The target was mesencephalic astrocyte-derived neurotrophic factor homolog, from Protostomia.

Target sequence: MRLILVTFFLCFTYTFGAKVNDETCEVCVKFVRRFENSLEDAAKGNMDKISDAFKKFCLTAKGKDERFCYYVGGLKTSATYIVNELAKPVSWGMPAEKVCEKLKAKDSQICDLKYEKSVDFSTVKFDKLKVKELKKILENWGEVCRGCTEKSEFIRLVKELLPKYEPEAAKKRKDEL

Starting minibinder: MTPGERRMIEHPEQARREILHELDMIELALAKLEEVGGGDPRAIEMNLMNIREKIRRIRRKLA

The two are predicted to dock like this:
Amino acid sequence: MRLILVTFFLCFTYTFGAKVNDETCEVCVKFVRRFENSLEDAAKGNMDKISDAFKKFCLTAKGKDERFCYYVGGLKTSATYIVNELAKPVSWGMPAEKVCEKLKAKDSQICDLKYEKSVDFSTVKFDKLKVKELKKILENWGEVCRGCTEKSEFIRLVKELLPKYEPEAAKKRKDEL
Amino acid sequence: MTPGERRMIEHPEQARREILHELDMIELALAKLEEVGGGDPRAIEMNLMNIREKIRRIRRKLA
């Protein structure tokens, strides 16, 4: 029993592979999930109908969704056509994360797509942001971190200014401020 | 072989194959540009953007 627990713990600590989820493959996972939720029952389990439905679903895609559709081959503007690599796992009933894992194996650029994020100041973990991202928050507020050289100084200033620029988020984050 | 051992043994041949794949995808985007010519401004924009991004990815692999 003790040896089994140690082996299980080590397996969890050493699984650093590229896990495909909403954070690591944001655009693909969110778009495929919406697509799967939009599928008619008549198309489910039919790869050709799913391929046609995907191309139709791509017709109204904009921004990063359009770029995803472009990479998979869902648009007439596309240069690469791997729609079957989406339609096949969808026809098997795979969740969006697994579909995107298979697409990543064909073109890793697909998982590099990220939506333009408005920072959710009510939930963001500032220590997880890069200095560049912290500077951008300050810049958007019209603020400058004078004399800052370390990440902790940027974090401190952002937290100090949060009640001024994001009062509702600051109320929700009382334990950090 | 563990994931950590695989990462430590990353070969120049694998990097070469990945770059060749990116070049093949650039060739497909160029072929699309030739197909559409001047008749589809959106296709031109998207395929040029794709080529640009793939060149950046190749440069990062060579750095």

All structures and binding effects described here were computed, and none was measured.

The first substitution in the binder, Met49Glu, was predicted to be binding-neutral. On helix 3, methionine and glutamate both rested against the target's Arg67, with no salt bridge despite the new negative charge. The backbone of binder Met46 gained a hydrogen bond to that arginine, but the starting design remained the parent sequence, the best so far and the basis for the next mutant.

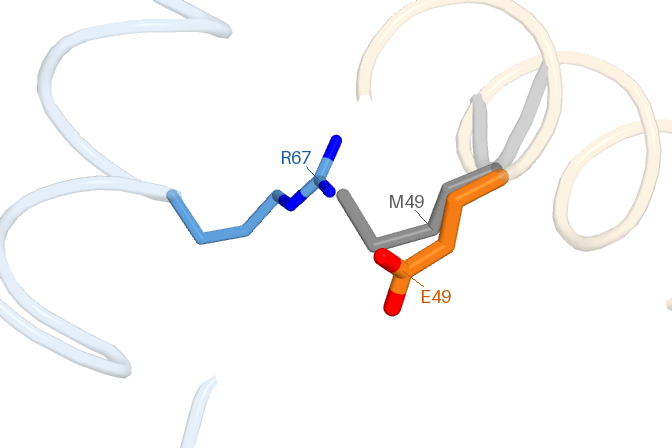
Met49Glu beside target Arg67, with the old side chain in gray, the new one in orange and the target in blue. Here and below, any dashes link polar atoms that lie close in one sampled model; a bond that most other predictions lack is treated as absent in the text.

The Arg57Asp form of the binder was predicted to grip the target more tightly, and it became the parent sequence. The helix 3 arginine had hydrogen-bonded to target Ser108, leaned on Gln109 and formed a salt bridge with Asp112. Aspartate only grazed Ser108 and Gln109, so the contacts do not explain the gain.

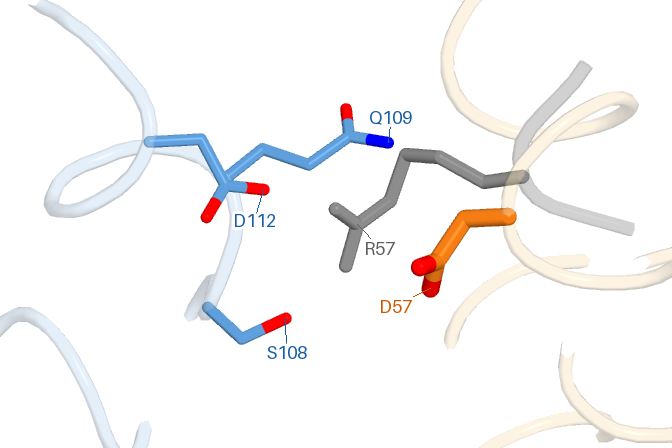
Arg57Asp with target Ser108, Gln109 and Asp112.

Next to the parent sequence, the Met25Lys mutant was expected to bind worse. On helix 2, lysine kept methionine's contact with target Asp107 and added a hydrogen bond to the backbone of Lys106. In this setting, that bond may not have repaid the cost of drawing a charge out of water.

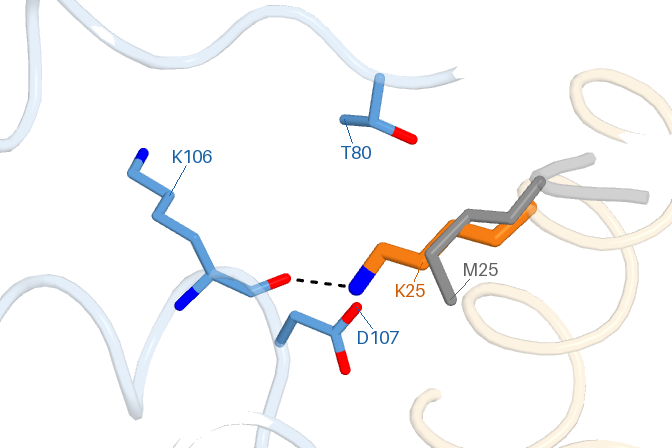
Met25Lys with target Thr80, Lys106 and Asp107.

Asn50Phe was a large loss for predicted binding. Both side chains lay against target Tyr70 and Tyr71 from helix 3, but only asparagine could hydrogen-bond to Tyr70. Binder Arg42 also lost contact with target Thr77. With the neighbouring residues unchanged, the ring perhaps fitted too poorly to make up for these losses.

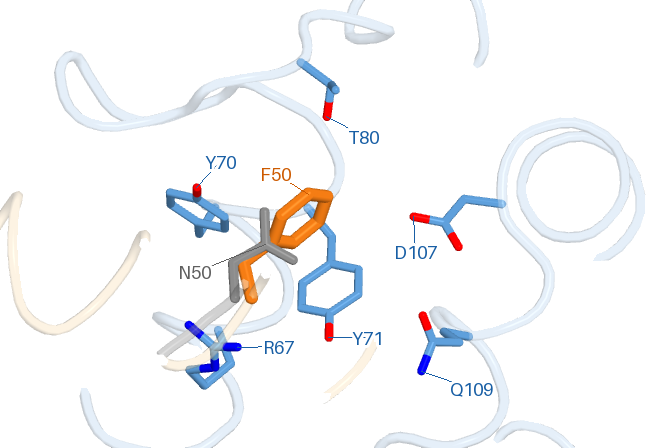
Asn50Phe among target residues including Tyr70, Tyr71 and Thr80.

The Asp57Ala form held the target less tightly in the predictions. Aspartate had brushed target Ser108 and Gln109, whereas alanine brushed only Gln109. Such faint contacts offer little explanation, but aspartate stayed.

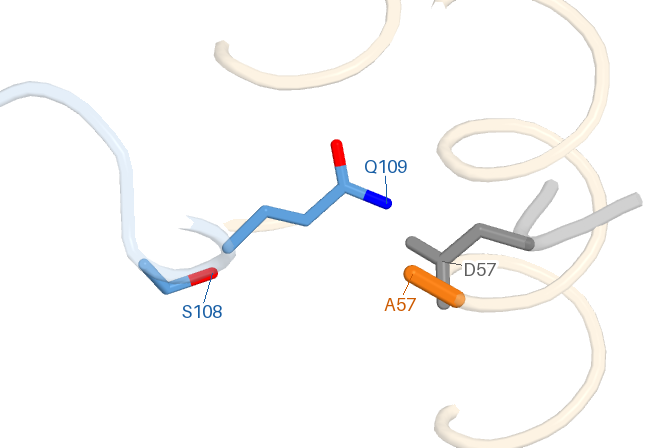
Asp57Ala beside target Ser108 and Gln109.

Compared with the parent sequence, the Leu28Phe mutant was predicted to bind far worse. The helix 2 leucine had only skimmed target Ala79 and Thr80, yet with phenylalanine no reliable complex emerged. There may be too little room here for a rigid ring.

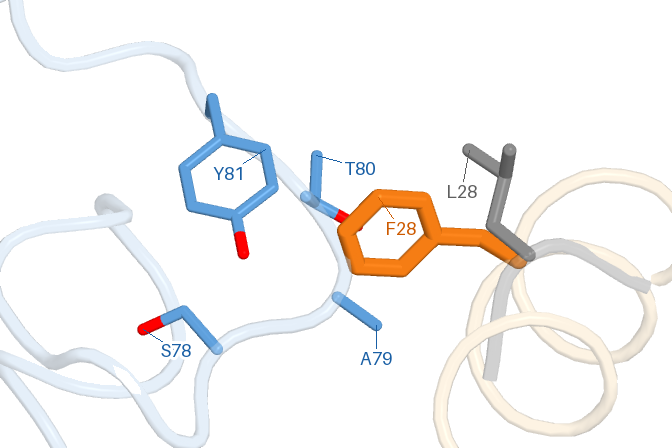
Leu28Phe laid onto the earlier design's pose, near target Ser78, Ala79, Thr80 and Tyr81.

Ala29Thr was a heavy loss for computed binding. Alanine on helix 2 had lightly touched target Tyr70 and Ala79, and threonine pressed more closely on Ala79. Its branched side chain may have crowded the interface or suited the helix less well.

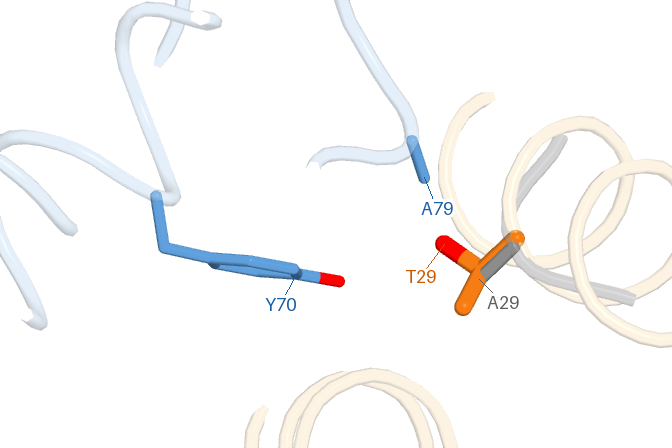
Ala29Thr near target Tyr70 and Ala79, with the old binder laid onto the new pose.

The Asp40Asn form was expected to grip about as tightly as the parent sequence and was not kept. This loop aspartate had scarcely reached target Thr77, and asparagine made no lasting contact, suggesting that the charge mattered little.

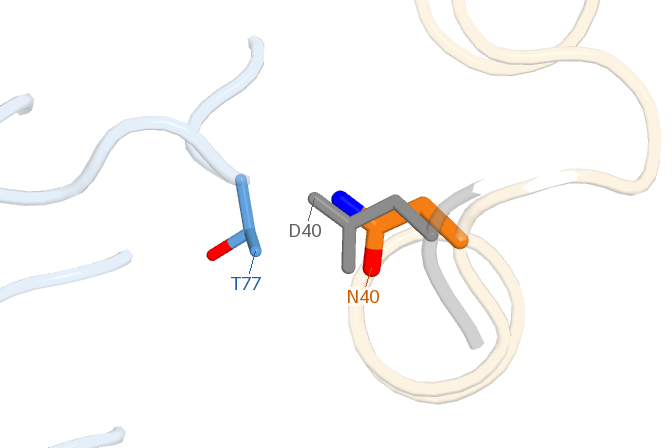
Asp40Asn beside target Thr77.

Against the parent sequence, the Asn47Leu/Met49Gln/Glu53Leu/Lys54Leu mutant was predicted to bind far worse. It could not be placed on the target with confidence. On helix 3, Asn47 had hydrogen-bonded to target Tyr70 and the Thr77 backbone, while binder Glu53 and Lys54 had formed salt bridges with target Arg67 and Asp107, respectively. Leucine side chains can do neither, a plausible cause, although no single substitution can be blamed.

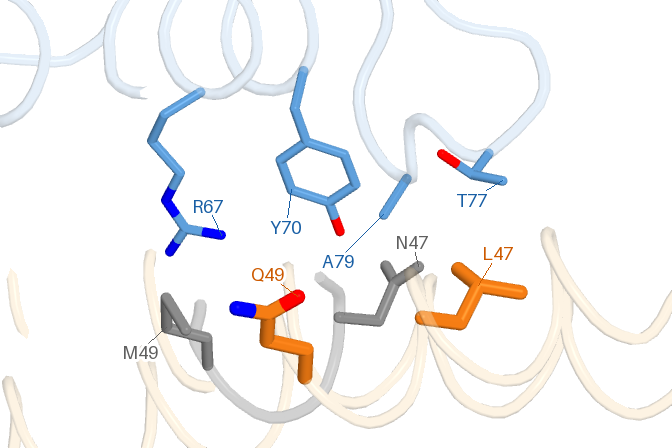
Asn47Leu and Met49Gln with target Arg67, Tyr70, Thr77 and Ala79.

Lys32Trp was a large predicted loss for binding. From helix 2, lysine had stretched along target Thr77, Ser78 and Ala79, hydrogen-bonding to Tyr81 and the backbone of Lys76. The mutant had no dependable bound structure, perhaps because a bulky ring cannot follow the path of a slender, flexible chain.

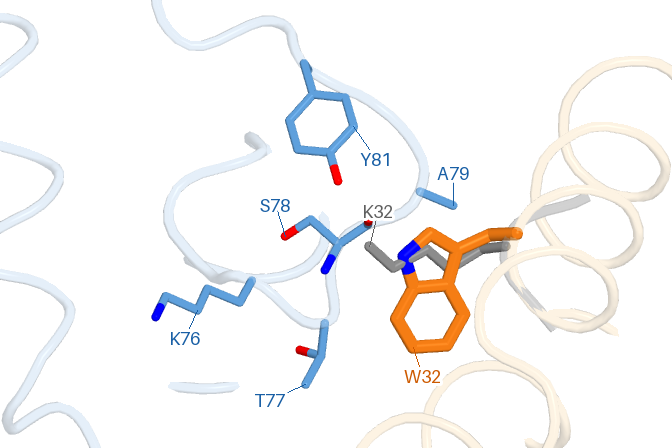
Lys32Trp laid onto the earlier design's pose, with target Lys76, Thr77, Ser78, Ala79 and Tyr81.

The Met25Lys/Met49Gln/Asn50Phe/Lys54Gln form was modelled as gripping more tightly, and all four substitutions joined the parent sequence. Binder Lys25 now touched target Thr80, hydrogen-bonded to Gln109 and formed a salt bridge with Asp107, formerly the partner of binder Lys54. The new Gln54 hydrogen-bonded to target Tyr71 and Gln109. Nearby, binder Phe50 nestled against target Tyr70, Tyr71 and Thr80, and binder Gln49 kept the contact with target Arg67.

Met25Lys and Asn50Phe had each hurt predicted binding alone, so context mattered. Removing Lys54 may have freed target Asp107 to pair with the new lysine, but the gain belongs to the set as a whole.

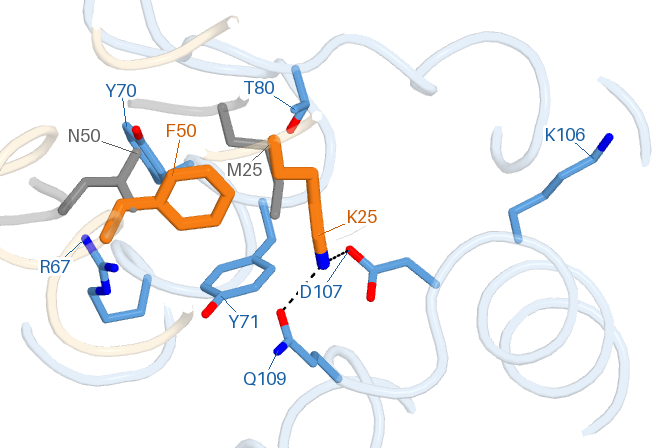
Asn50Phe and Met25Lys among target residues including Tyr70, Tyr71, Thr80, Asp107 and Gln109.

Next to this new parent sequence, the Asp57Arg mutant was predicted to bind about equally well. Arginine recovered its contacts with target Ser108, Gln109 and Asp112, while binder Glu22 lost a recently acquired hydrogen bond to Gln109. Aspartate was retained, though its earlier advantage apparently depended on the surrounding residues.

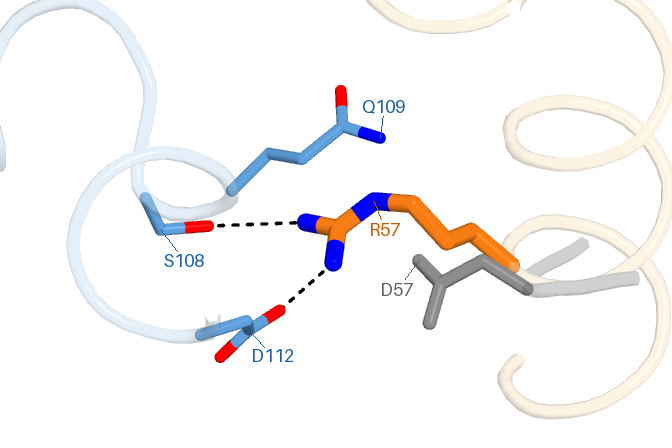
Asp57Arg with target Ser108, Gln109 and Asp112.

Met8Leu was neutral for computed binding and was not carried forward. Neither side chain at this helix 1 position made consistent contact with the target, which probably explains the indifference.

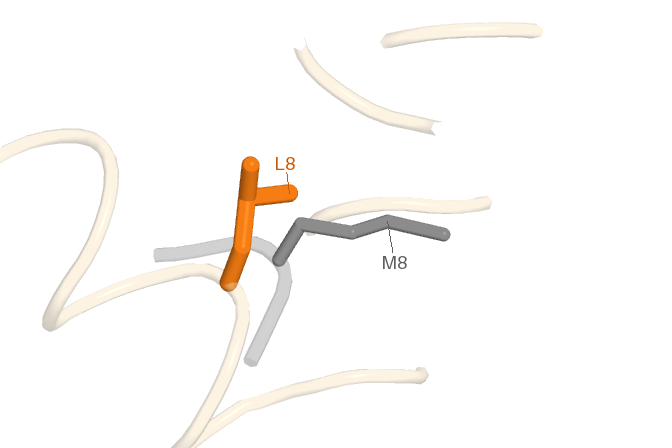
Met8Leu, with no target residue close enough to be drawn.

The His11Tyr/Lys32Thr/Phe50Arg/Glu53Arg form was expected to grip far less tightly. No trustworthy complex was obtained. Binder His11, in a loop, had made no regular contact, but the other substitutions removed Lys32's long reach, Phe50's ring and Glu53's salt bridge to target Arg67. Two new arginines near Arg67 may also have brought repulsion, though these effects cannot be separated.

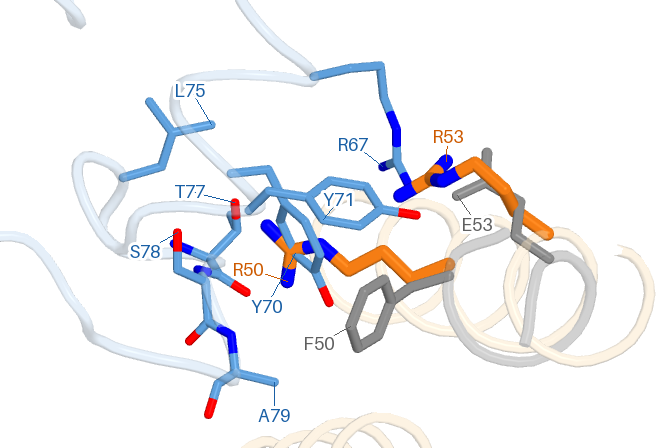
Phe50Arg and Glu53Arg laid onto the earlier design's pose, near target residues including Arg67, Tyr70 and Tyr71.

Relative to the parent sequence, the Lys25Thr/Leu28Arg/Met46Asn/Gln49Asp mutant bound far worse in the predictions. Its position on the target was uncertain. Met46 on helix 3 had fitted among target Glu66, Tyr70, Leu75 and Thr77, a partly greasy patch that a short, polar asparagine would probably fill poorly. Threonine also could not supply Lys25's salt bridge, and any of the four changes may have contributed.

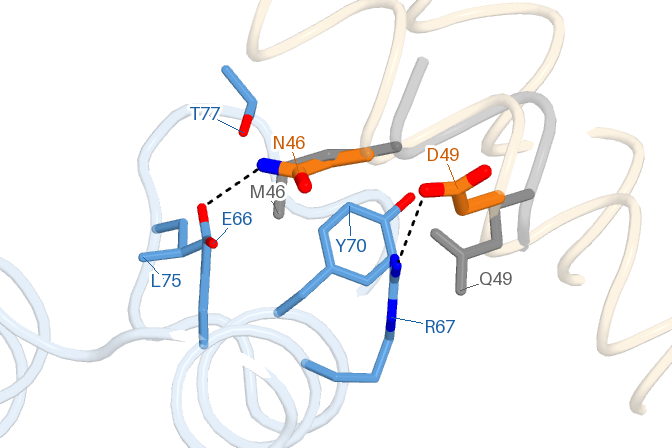
Met46Asn and Gln49Asp with target Glu66, Arg67, Tyr70, Leu75 and Thr77.

Glu22Arg/Lys25Gln/Asp40Glu/Glu53Asp was a steep loss for modelled binding. Arg22 on helix 2 picked up a salt bridge with target Asp107, but binder Gln25 kept only glancing contacts and binder His21 lost its contact with that aspartate. Binder Asp53 still paired with target Arg67 but lacked the hydrogen bond to Tyr71, while loop residue Glu40 made no stable contact. Preserving charge pairs was apparently not enough without the surrounding interactions.

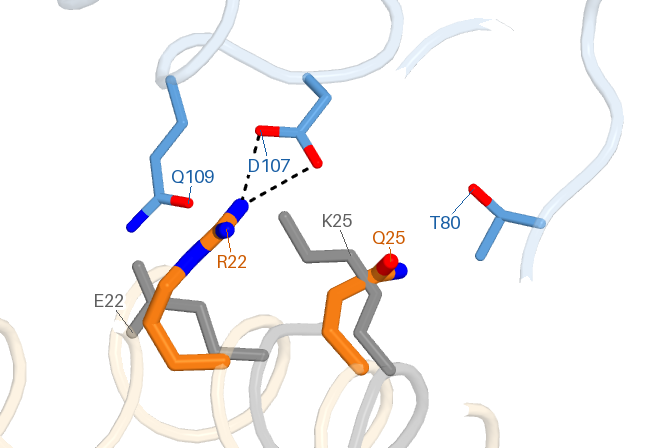
Lys25Gln and Glu22Arg with target Thr80, Asp107 and Gln109.

The Arg7His/Leu28Arg/Lys32Gly/Ala43Glu form was predicted to hold the target far more weakly. Glycine gave up Lys32's contacts with target Lys76 and Thr77. Binder Met46 and Asn47 also lost their hold on Thr77, although Glu43 still touched it. Binder Arg28 stayed marginal, and His7 on helix 1 met target Phe16. Loosening around the target's Thr77 loop is a likely cause, but it cannot be pinned on one substitution.

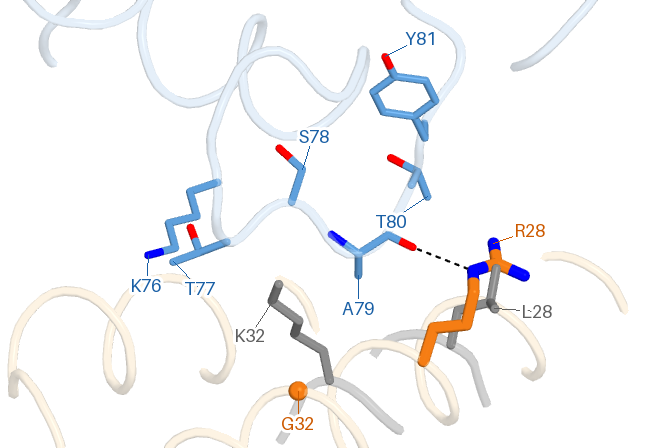
Lys32Gly and Leu28Arg beside target residues Lys76 through Tyr81.

The best design overall carried Met25Lys/Met49Gln/Asn50Phe/Lys54Gln/Arg57Asp. It had a confidently modelled interface and was predicted to bind far better than the starting design.

Final sequence: MTPGERRMIEHPEQARREILHELDKIELALAKLEEVGGGDPRAIEMNLQFIREQIRDIRRKLA

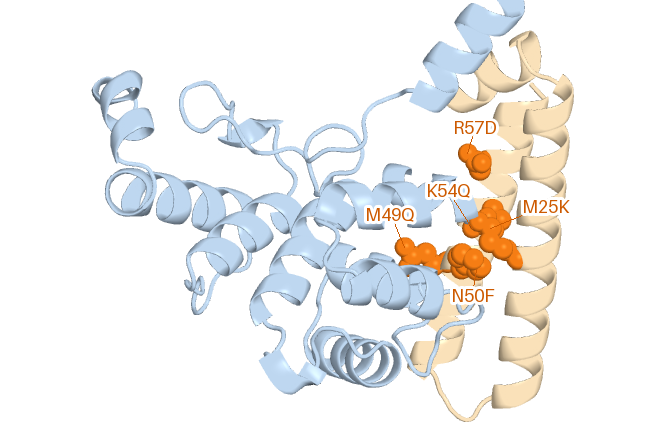
The whole final complex, with the target in pale blue, the binder in pale orange and the side chains that differ from the start as orange spheres.

For this target, the predictions favor a binder whose helices 2 and 3 hold Tyr70 and the Thr77 loop. In the binder, that means a slender lysine at 32, a flexible hydrophobic methionine at 46 and a hydrogen-bonding asparagine at 47, although the last two were changed only in combinations. They also favor a glutamate at 53 that reaches target Arg67 and Tyr71, and a positive partner for target Asp107. The best arrangement supplied that partner with Lys25, accompanied by aromatic Phe50 and neutral, polar Gln49 and Gln54. Position 57 preferred aspartate to alanine, with arginine comparable in the final setting, while positions 8, 40 and 49 tolerated the single changes tried.

The predictions argue against a bulky ring at binder position 28 or 32, threonine at 29, and replacing helix 3's polar contacts wholesale with leucines. They also argue against introducing Lys25 or Phe50 alone, as both were favored only within the larger set.